The binder covers a patch of the head-tail adaptor protein from Devosia where small side chains on a strand lie beside a leucine-bearing loop, with arginines around them. It is a 92-residue minibinder that meets this surface with its second and fourth helices. All structures here, and all verdicts on whether a mutation helps, hurts or leaves binding alone, are computed rather than measured.

Target sequence: MAESFRRAGGLRERLHFQQRGDGDDGMGGPGMPGAGEFETVFTAAAGMKPRTGGEGVDAARLGGTQPFVVTVRNTTNTREITVAWQLVDARNEARIFAVVSPPADPDGKNQWLEFLATEGAPS

Starting binder, the first running best: SRERFEAIYGIAKAITKLHIELYNKDPKKEGLDDTVNQILLGLLEVKERFGVSAKEMVEALRKLLEESKDEKARKALKDLIEEFEAIEEEEQ

Folding the sequences together gives this model.
């Protein structure tokens, strides 16, 4: 493993995991892939820990983004997450996070996936 | 109170039992970890809607674990207890 596994804490967040749909062709049929709005693919419990420490992380915060380490259970659904996806807090839909790294299995035991996500600009 | 605990326990039992029974009927459809995620989502909603503490949830799940004989249910409950114990630490 490139880094030691560090669980993001309890999986207390409820997140909608979203990818862009095909959009609407104006005729009720599917449009172009990726042209639509974000649509929820699944909802899952997640741990979220803000990344803190280090001057690089502090500089990103001054630029208006808040990076998080996100942990989810490794399931059929969560293995499909990609950097094209977005997360929305199910309890506060104004909290929107962009996936910025592909999920990785941090300890090789097929229990968890970890990835990075950011809240805020530069969206 | 005892009445509050019995209500929390009853709801946790119902949610857990439903999903484990569905898993046991067709275990090839999804993994047990998918089932644990579904139970966890339900229990988090109960926690929020009824103001249940993580400690209260752990106590209810431990009682359910003590009463459960199904190996898959027991594994799921151990995972769920571990998750709410982590949440409990964050609440304190």

The first mutant, Leu41His, is a far poorer predicted binder than the starting design. The binder's Leu41, on helix 2, rests against the target's strand residues Thr43, Ala44 and Ala45, and with histidine there the binder cannot be placed reliably. A polar ring is probably a poor substitute for leucine over these small side chains.

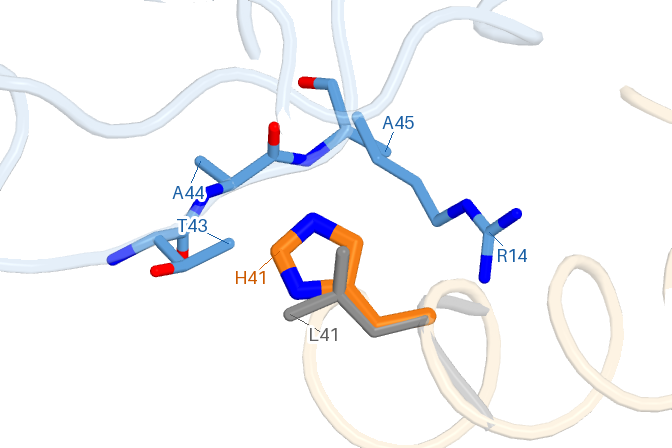
Leu41His overlaid on the earlier pose, with the old side chain in gray, the new one in orange and target Arg14, Thr43, Ala44 and Ala45 in blue. Only one of the repeated predictions is pictured each time, with dashes for its possible hydrogen bonds; the discussion ignores those that don't recur across predictions.

Asp34Ala with Glu45Gln also scores far below the start. On helix 2, Asp34 hydrogen-bonds to target Thr75 and the backbone of Thr76, while the binder's Glu45 only grazes target Arg14. No dependable pose emerges. Losing the aspartate's polar group is a plausible cause, but the mutations are not tested separately.

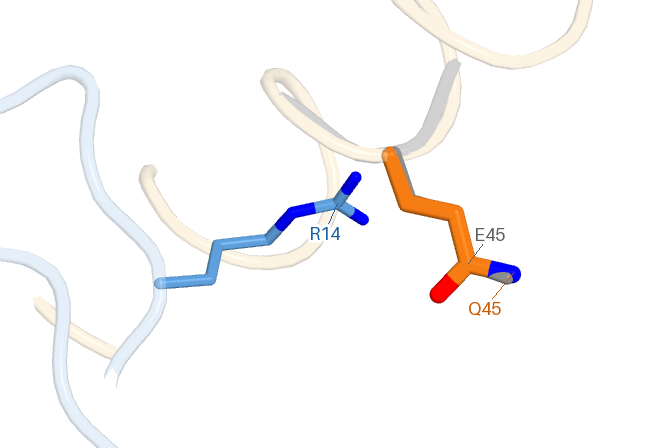
Glu45Gln overlaid on the earlier pose, beside target Arg14.

Together, Glu45Asp and Glu48Gln are predicted to be harmless but bring no gain, so neither is kept. Binder position 45 stays at the fringe of target Arg14. Further along helix 2, Glu48's salt bridges to target Arg14 and Arg91 give way to a glutamine hydrogen bond with Arg91. A neutral polar group may suffice here, although contacts also shift at binder Asp34, Asn37 and Leu44.

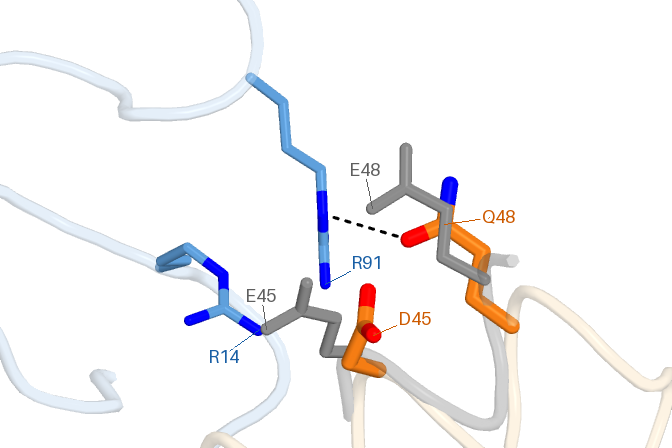
Glu48Gln and Glu45Asp with target Arg14 and Arg91.

The mutant carrying Leu41Ser and Leu44Tyr underperforms the start by a wide margin in silico. Binder Leu41 covers the target strand and Leu44 leans on target Arg12, whereas the mutant has no trustworthy placement. Serine could leave a hollow and tyrosine could crowd the neighbouring loop, so either may be responsible.

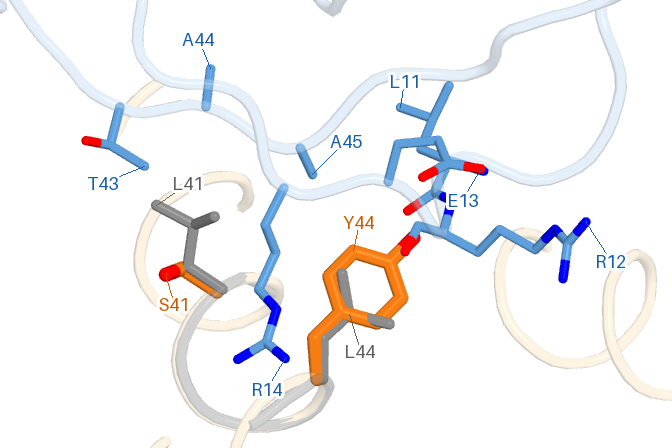
Leu41Ser and Leu44Tyr overlaid on the earlier pose, with target Leu11 to Arg14 and Thr43 to Ala45.

Glu67Asp with Asp79Trp is predicted to strengthen binding, and this mutant becomes the running best. Binder position 67, on helix 3, makes no lasting target contact in either form. On helix 4, Asp79's salt bridge to target Arg73 is replaced by tryptophan packing, a familiar pairing of aromatic ring and arginine. Binder Asp34 also gains contact with target Asn77, and binder Gln38 hydrogen-bonds to the backbone of target Thr43. The share owed to each mutation is unknown.

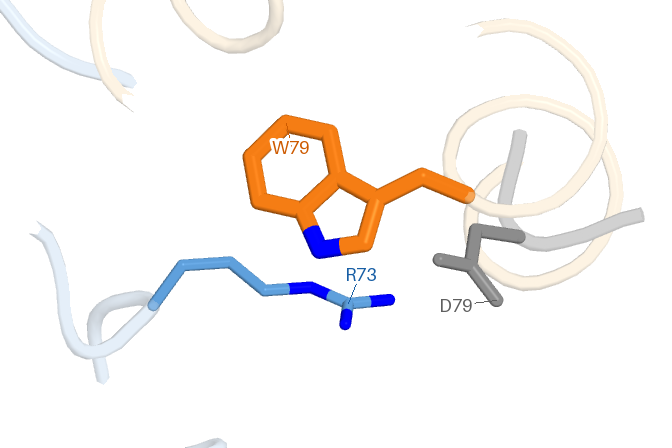
Asp79Trp beside target Arg73.

Adding Gly31Ala gives a poorer predicted binder than the running best. This binder loop residue only brushes target Thr76, before and after. Elsewhere, binder Asn37 gains a hydrogen bond to the backbone of target Thr43, and binder Ile87 loses contact with target Arg12. The local contacts do not explain the drop, though the loop may need glycine's flexibility.

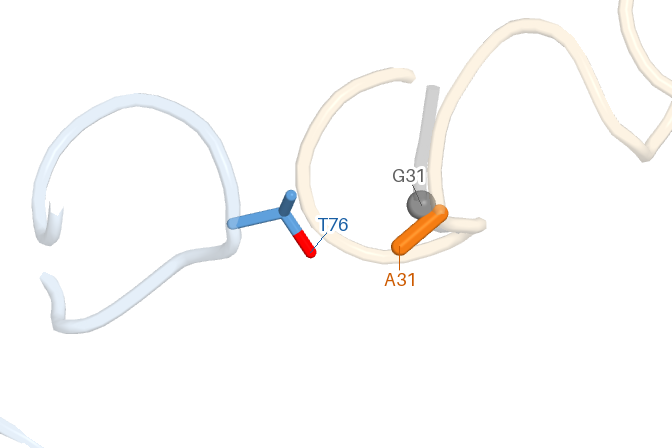
Gly31Ala near target Thr76.

The next mutant, Asp34Glu with Trp79Glu, scores far above the running best and takes its place. Binder Asp34 hydrogen-bonds to target Thr75 and Asn77, which the glutamate hardly touches. Binder Glu79 exchanges tryptophan's packing for a salt bridge with target Arg73, which also gains a salt bridge from binder Asp33 and packing from binder Val36. The hydrogen bond to the backbone of target Thr43 passes from binder Gln38 to Asn37. A better fit around the arginine may outweigh the lost loop bonds, but neither mutation can be credited alone.

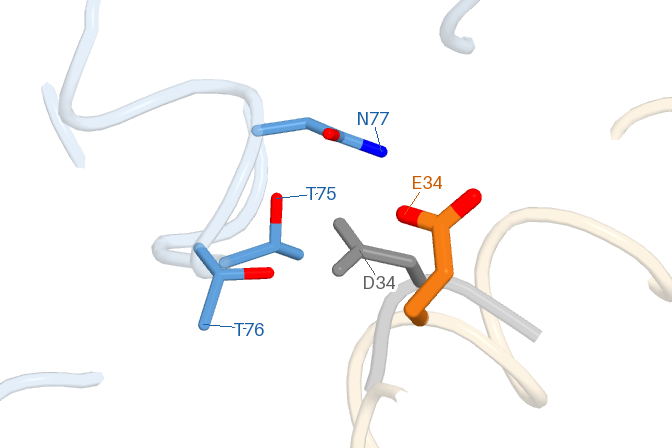
Asp34Glu with target Thr75, Thr76 and Asn77.

Ile87Val is predicted to weaken binding. The binder's Ile87, on helix 4, lies against target Gly10 and Arg12, while valine reaches only Gly10. Isoleucine's extra carbon seems to provide the reach to the arginine, and it stays in the design.

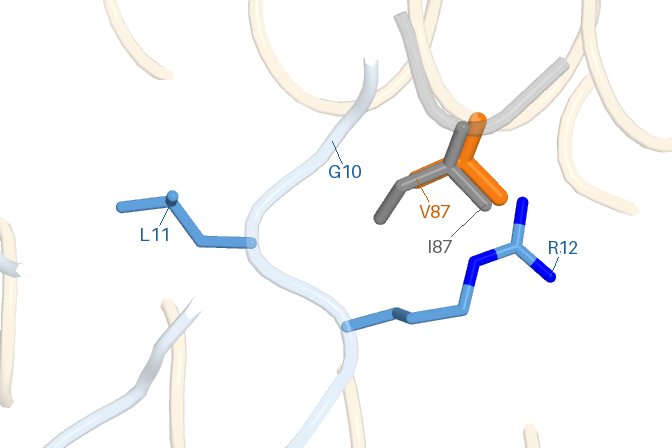
Ile87Val with target Gly10, Leu11 and Arg12.

Combining Glu34His and Glu89Gln is predicted to be very harmful. Binder Glu34 only skims target Thr75 and Asn77, and Glu89 on helix 4 has no persistent target contact, yet the mutant yields no reliable complex. Contacts do not account for this. Removing negative charge might reduce attraction to an arginine-rich surface.

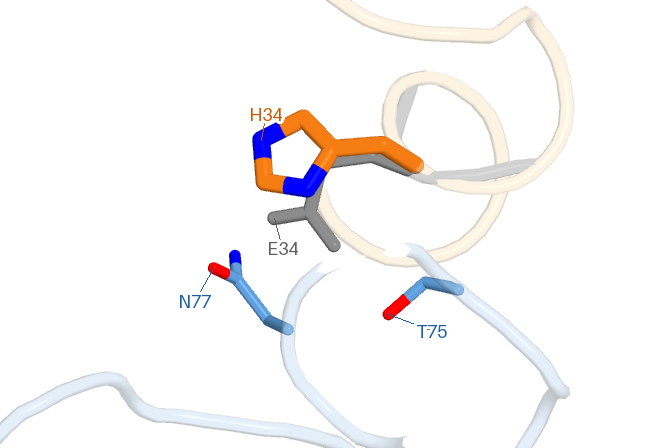
Glu34His overlaid on the earlier pose, near target Thr75 and Asn77.

Leu41Ile plus Leu44Met falls far below the running best in silico. Isoleucine keeps the leucine's contacts with target Arg14, Ala44 and Ala45 but loses Thr43. Methionine retains target Arg12 and Arg14 and adds Glu13 and Ala45. Both substitutes are hydrophobic, so shape is the likely problem, whether from isoleucine's branching near the backbone or methionine's length. Touching more residues does not guarantee a better fit.

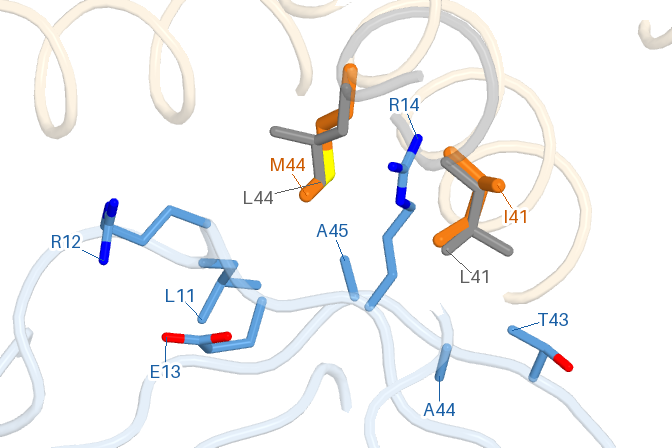
Leu44Met and Leu41Ile with target Leu11 to Arg14 and Thr43 to Ala45.

Glu83Asp outperforms the running best in silico and is carried forward. On helix 4, Glu83 forms a salt bridge with target Arg7 and both packs against and hydrogen-bonds to target Leu11. The shorter aspartate gives these up to pair with target Arg73. Binder Asp33 meanwhile goes from a salt bridge to packing with that arginine, and binder Glu45 stops packing on target Arg14. The target's Arg73 appears to be the more useful partner for this acid.

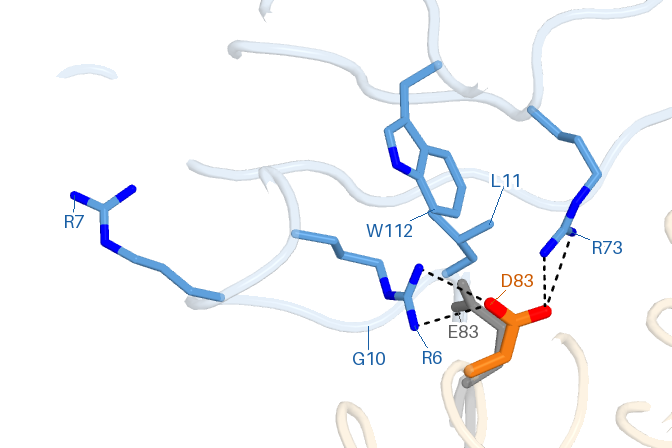
Glu83Asp with target Arg6, Arg7, Gly10, Leu11, Arg73 and Trp112.

With Glu48Met, the design is a much poorer predicted binder than the new running best. Methionine still lies against target Arg91 but cannot form glutamate's salt bridges to Arg14 and Arg91. Target Arg14 also loses contact with binder Leu44 and hydrogen-bonds to the backbone of binder Leu41. Since glutamine is tolerated in an earlier double mutant, the cost may come from losing polar bonding altogether, more than from losing charge.

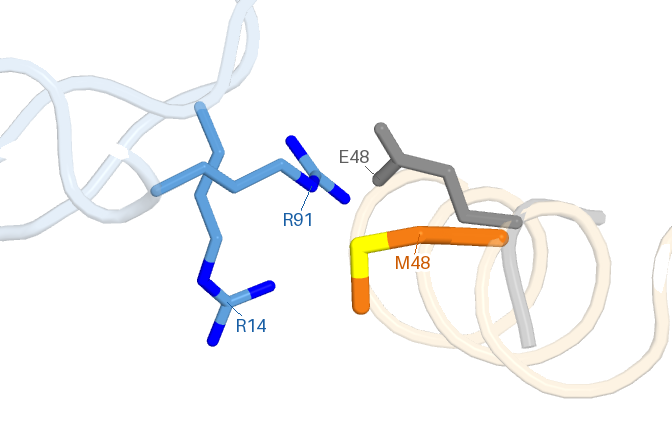
Glu48Met with target Arg14 and Arg91.

Leu44Glu and Ser68Glu together are predicted to weaken binding greatly. Binder Leu44 nestles against target Arg12 and Arg14, but glutamate makes only glancing contacts, and binder Glu48 loses its salt bridge to target Arg14. Position 68, in a binder loop, has no stable target contact either way. Lost packing at position 44 is the likelier cause, since an arginine offers a hydrocarbon stem as well as a charge.

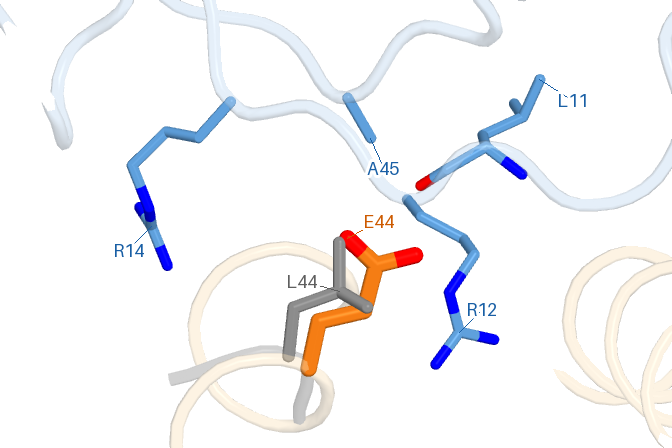
Leu44Glu with target Leu11, Arg12, Arg14 and Ala45.

Ile87Arg scores far below the running best. Isoleucine sits against target Gly10 and Arg12, and with arginine in its place no convincing pose is found. A long, positive side chain probably both crowds this target loop and repels its Arg12.

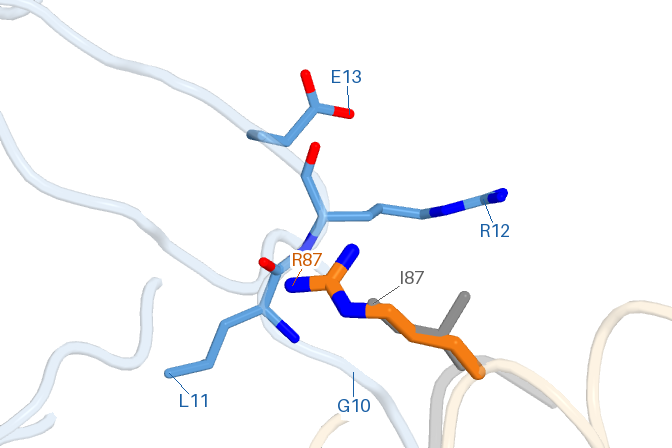
Ile87Arg overlaid on the earlier pose, with target Gly10, Leu11, Arg12 and Glu13.

For Leu40Phe with Leu41Glu, the prediction is a large loss of binding. Binder Leu40 contacts target Leu11 and Ala45, and binder Leu41 spans target Arg14 and Thr43 to Ala45. The mutant's position on the target is uncertain. Added bulk, a buried charge or both could disrupt this nonpolar centre.

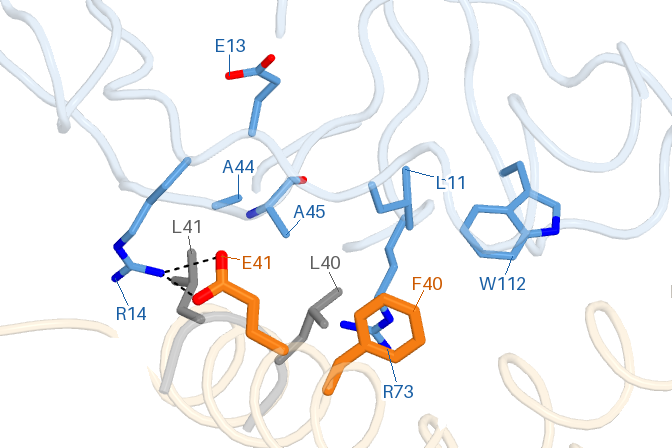
Leu41Glu and Leu40Phe with target Leu11, Glu13, Arg14, Ala44, Ala45, Arg73 and Trp112.

The single mutation Asp33Leu is predicted to be very harmful. Asp33, on helix 2, rests against target Arg73, and the leucine mutant has no well-defined pose. Even without a salt bridge in the running best, the aspartate may supply useful negative charge near that arginine.

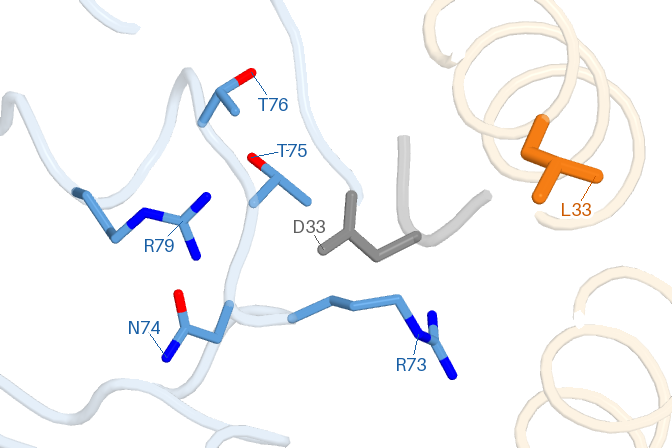
Asp33Leu overlaid on the earlier pose, with target Arg73, Asn74, Thr75, Thr76 and Arg79.

On its own, Leu41Glu heavily underperforms the running best in silico. In place of leucine's fit against target Arg14 and Thr43 to Ala45, there is no credible bound arrangement. The nearby arginine apparently cannot offset the cost of putting a carboxylate over alanines. This mutation is enough for a large loss, so the effect of Leu40Phe in the earlier pair remains unknown.

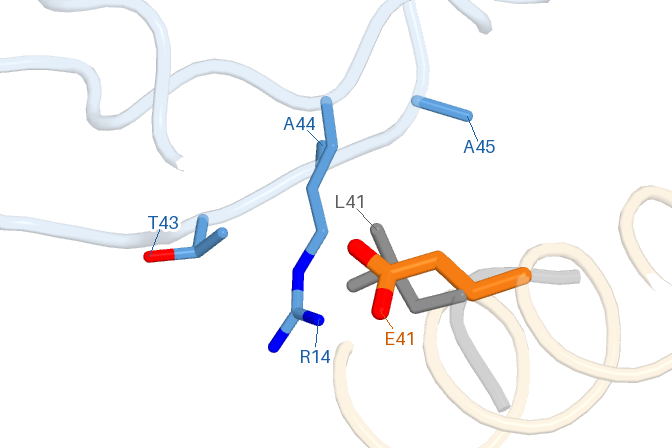
Leu41Glu with target Arg14, Thr43, Ala44 and Ala45.

Gln38Leu leaves predicted binding about the same and is not adopted. Gln38, on helix 2, now only grazes target Thr43, and leucine makes no consistent contact, so there seems to be little to lose or gain.

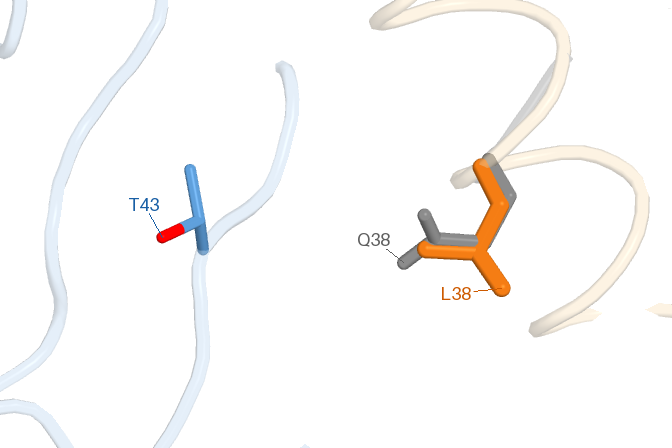
Gln38Leu near target Thr43.

The best design overall is the one reached with Glu83Asp. It differs from the start by Asp34Glu, Glu67Asp, Asp79Glu (by way of tryptophan) and Glu83Asp, and it is a far better predicted binder, with a confidently modelled interface.

Final binder: SRERFEAIYGIAKAITKLHIELYNKDPKKEGLDETVNQILLGLLEVKERFGVSAKEMVEALRKLLEDSKDEKARKALKELIEDFEAIEEEEQ

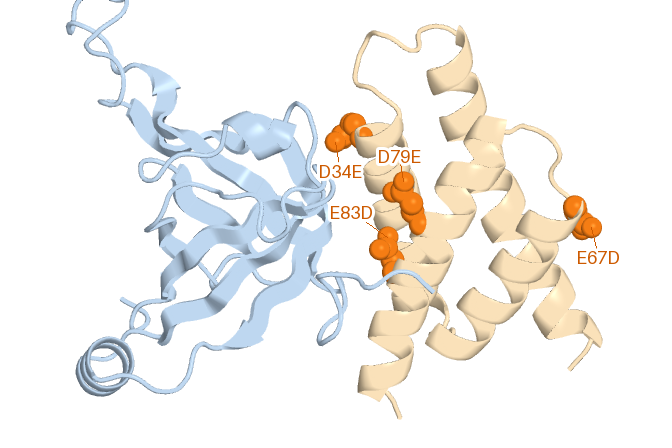
The whole final complex, with the target in pale blue, the binder in pale orange and side chains that differ from the start as orange spheres.

Against this target, the predictions favor a nonpolar centre flanked by acids. On binder helix 2, Leu40, Leu41 and Leu44 cover target Leu11, Arg12, Arg14 and the strand from Thr43 to Ala45, while binder Asn37 hydrogen-bonds to that strand's backbone. Leucine is most clearly preferred at binder position 41, as positions 40 and 44 change only in double mutants. On helix 4, Ile87 has the nonpolar reach for target Gly10 and Arg12, and binder Glu90 adds a backbone hydrogen bond and a salt bridge to the same loop.

Around target Arg73, the favored arrangement is salt bridges from binder Glu79 and Asp83, with packing from Asp33 and Val36. Target Arg14 pairs with binder Glu45 and Glu48, and the latter, which also reaches target Arg91, appears to need an acid or at least a hydrogen-bonding group. Keeping glycine at binder position 31 and, less certainly, an acid at 34 is also favored, while position 38 tolerates leucine. The predictions argue against polar or charged replacements for the central leucines, even against the hydrophobic pair Leu41Ile and Leu44Met, against a shorter or positive side chain at binder position 87, and against nonpolar residues at 33 or 48.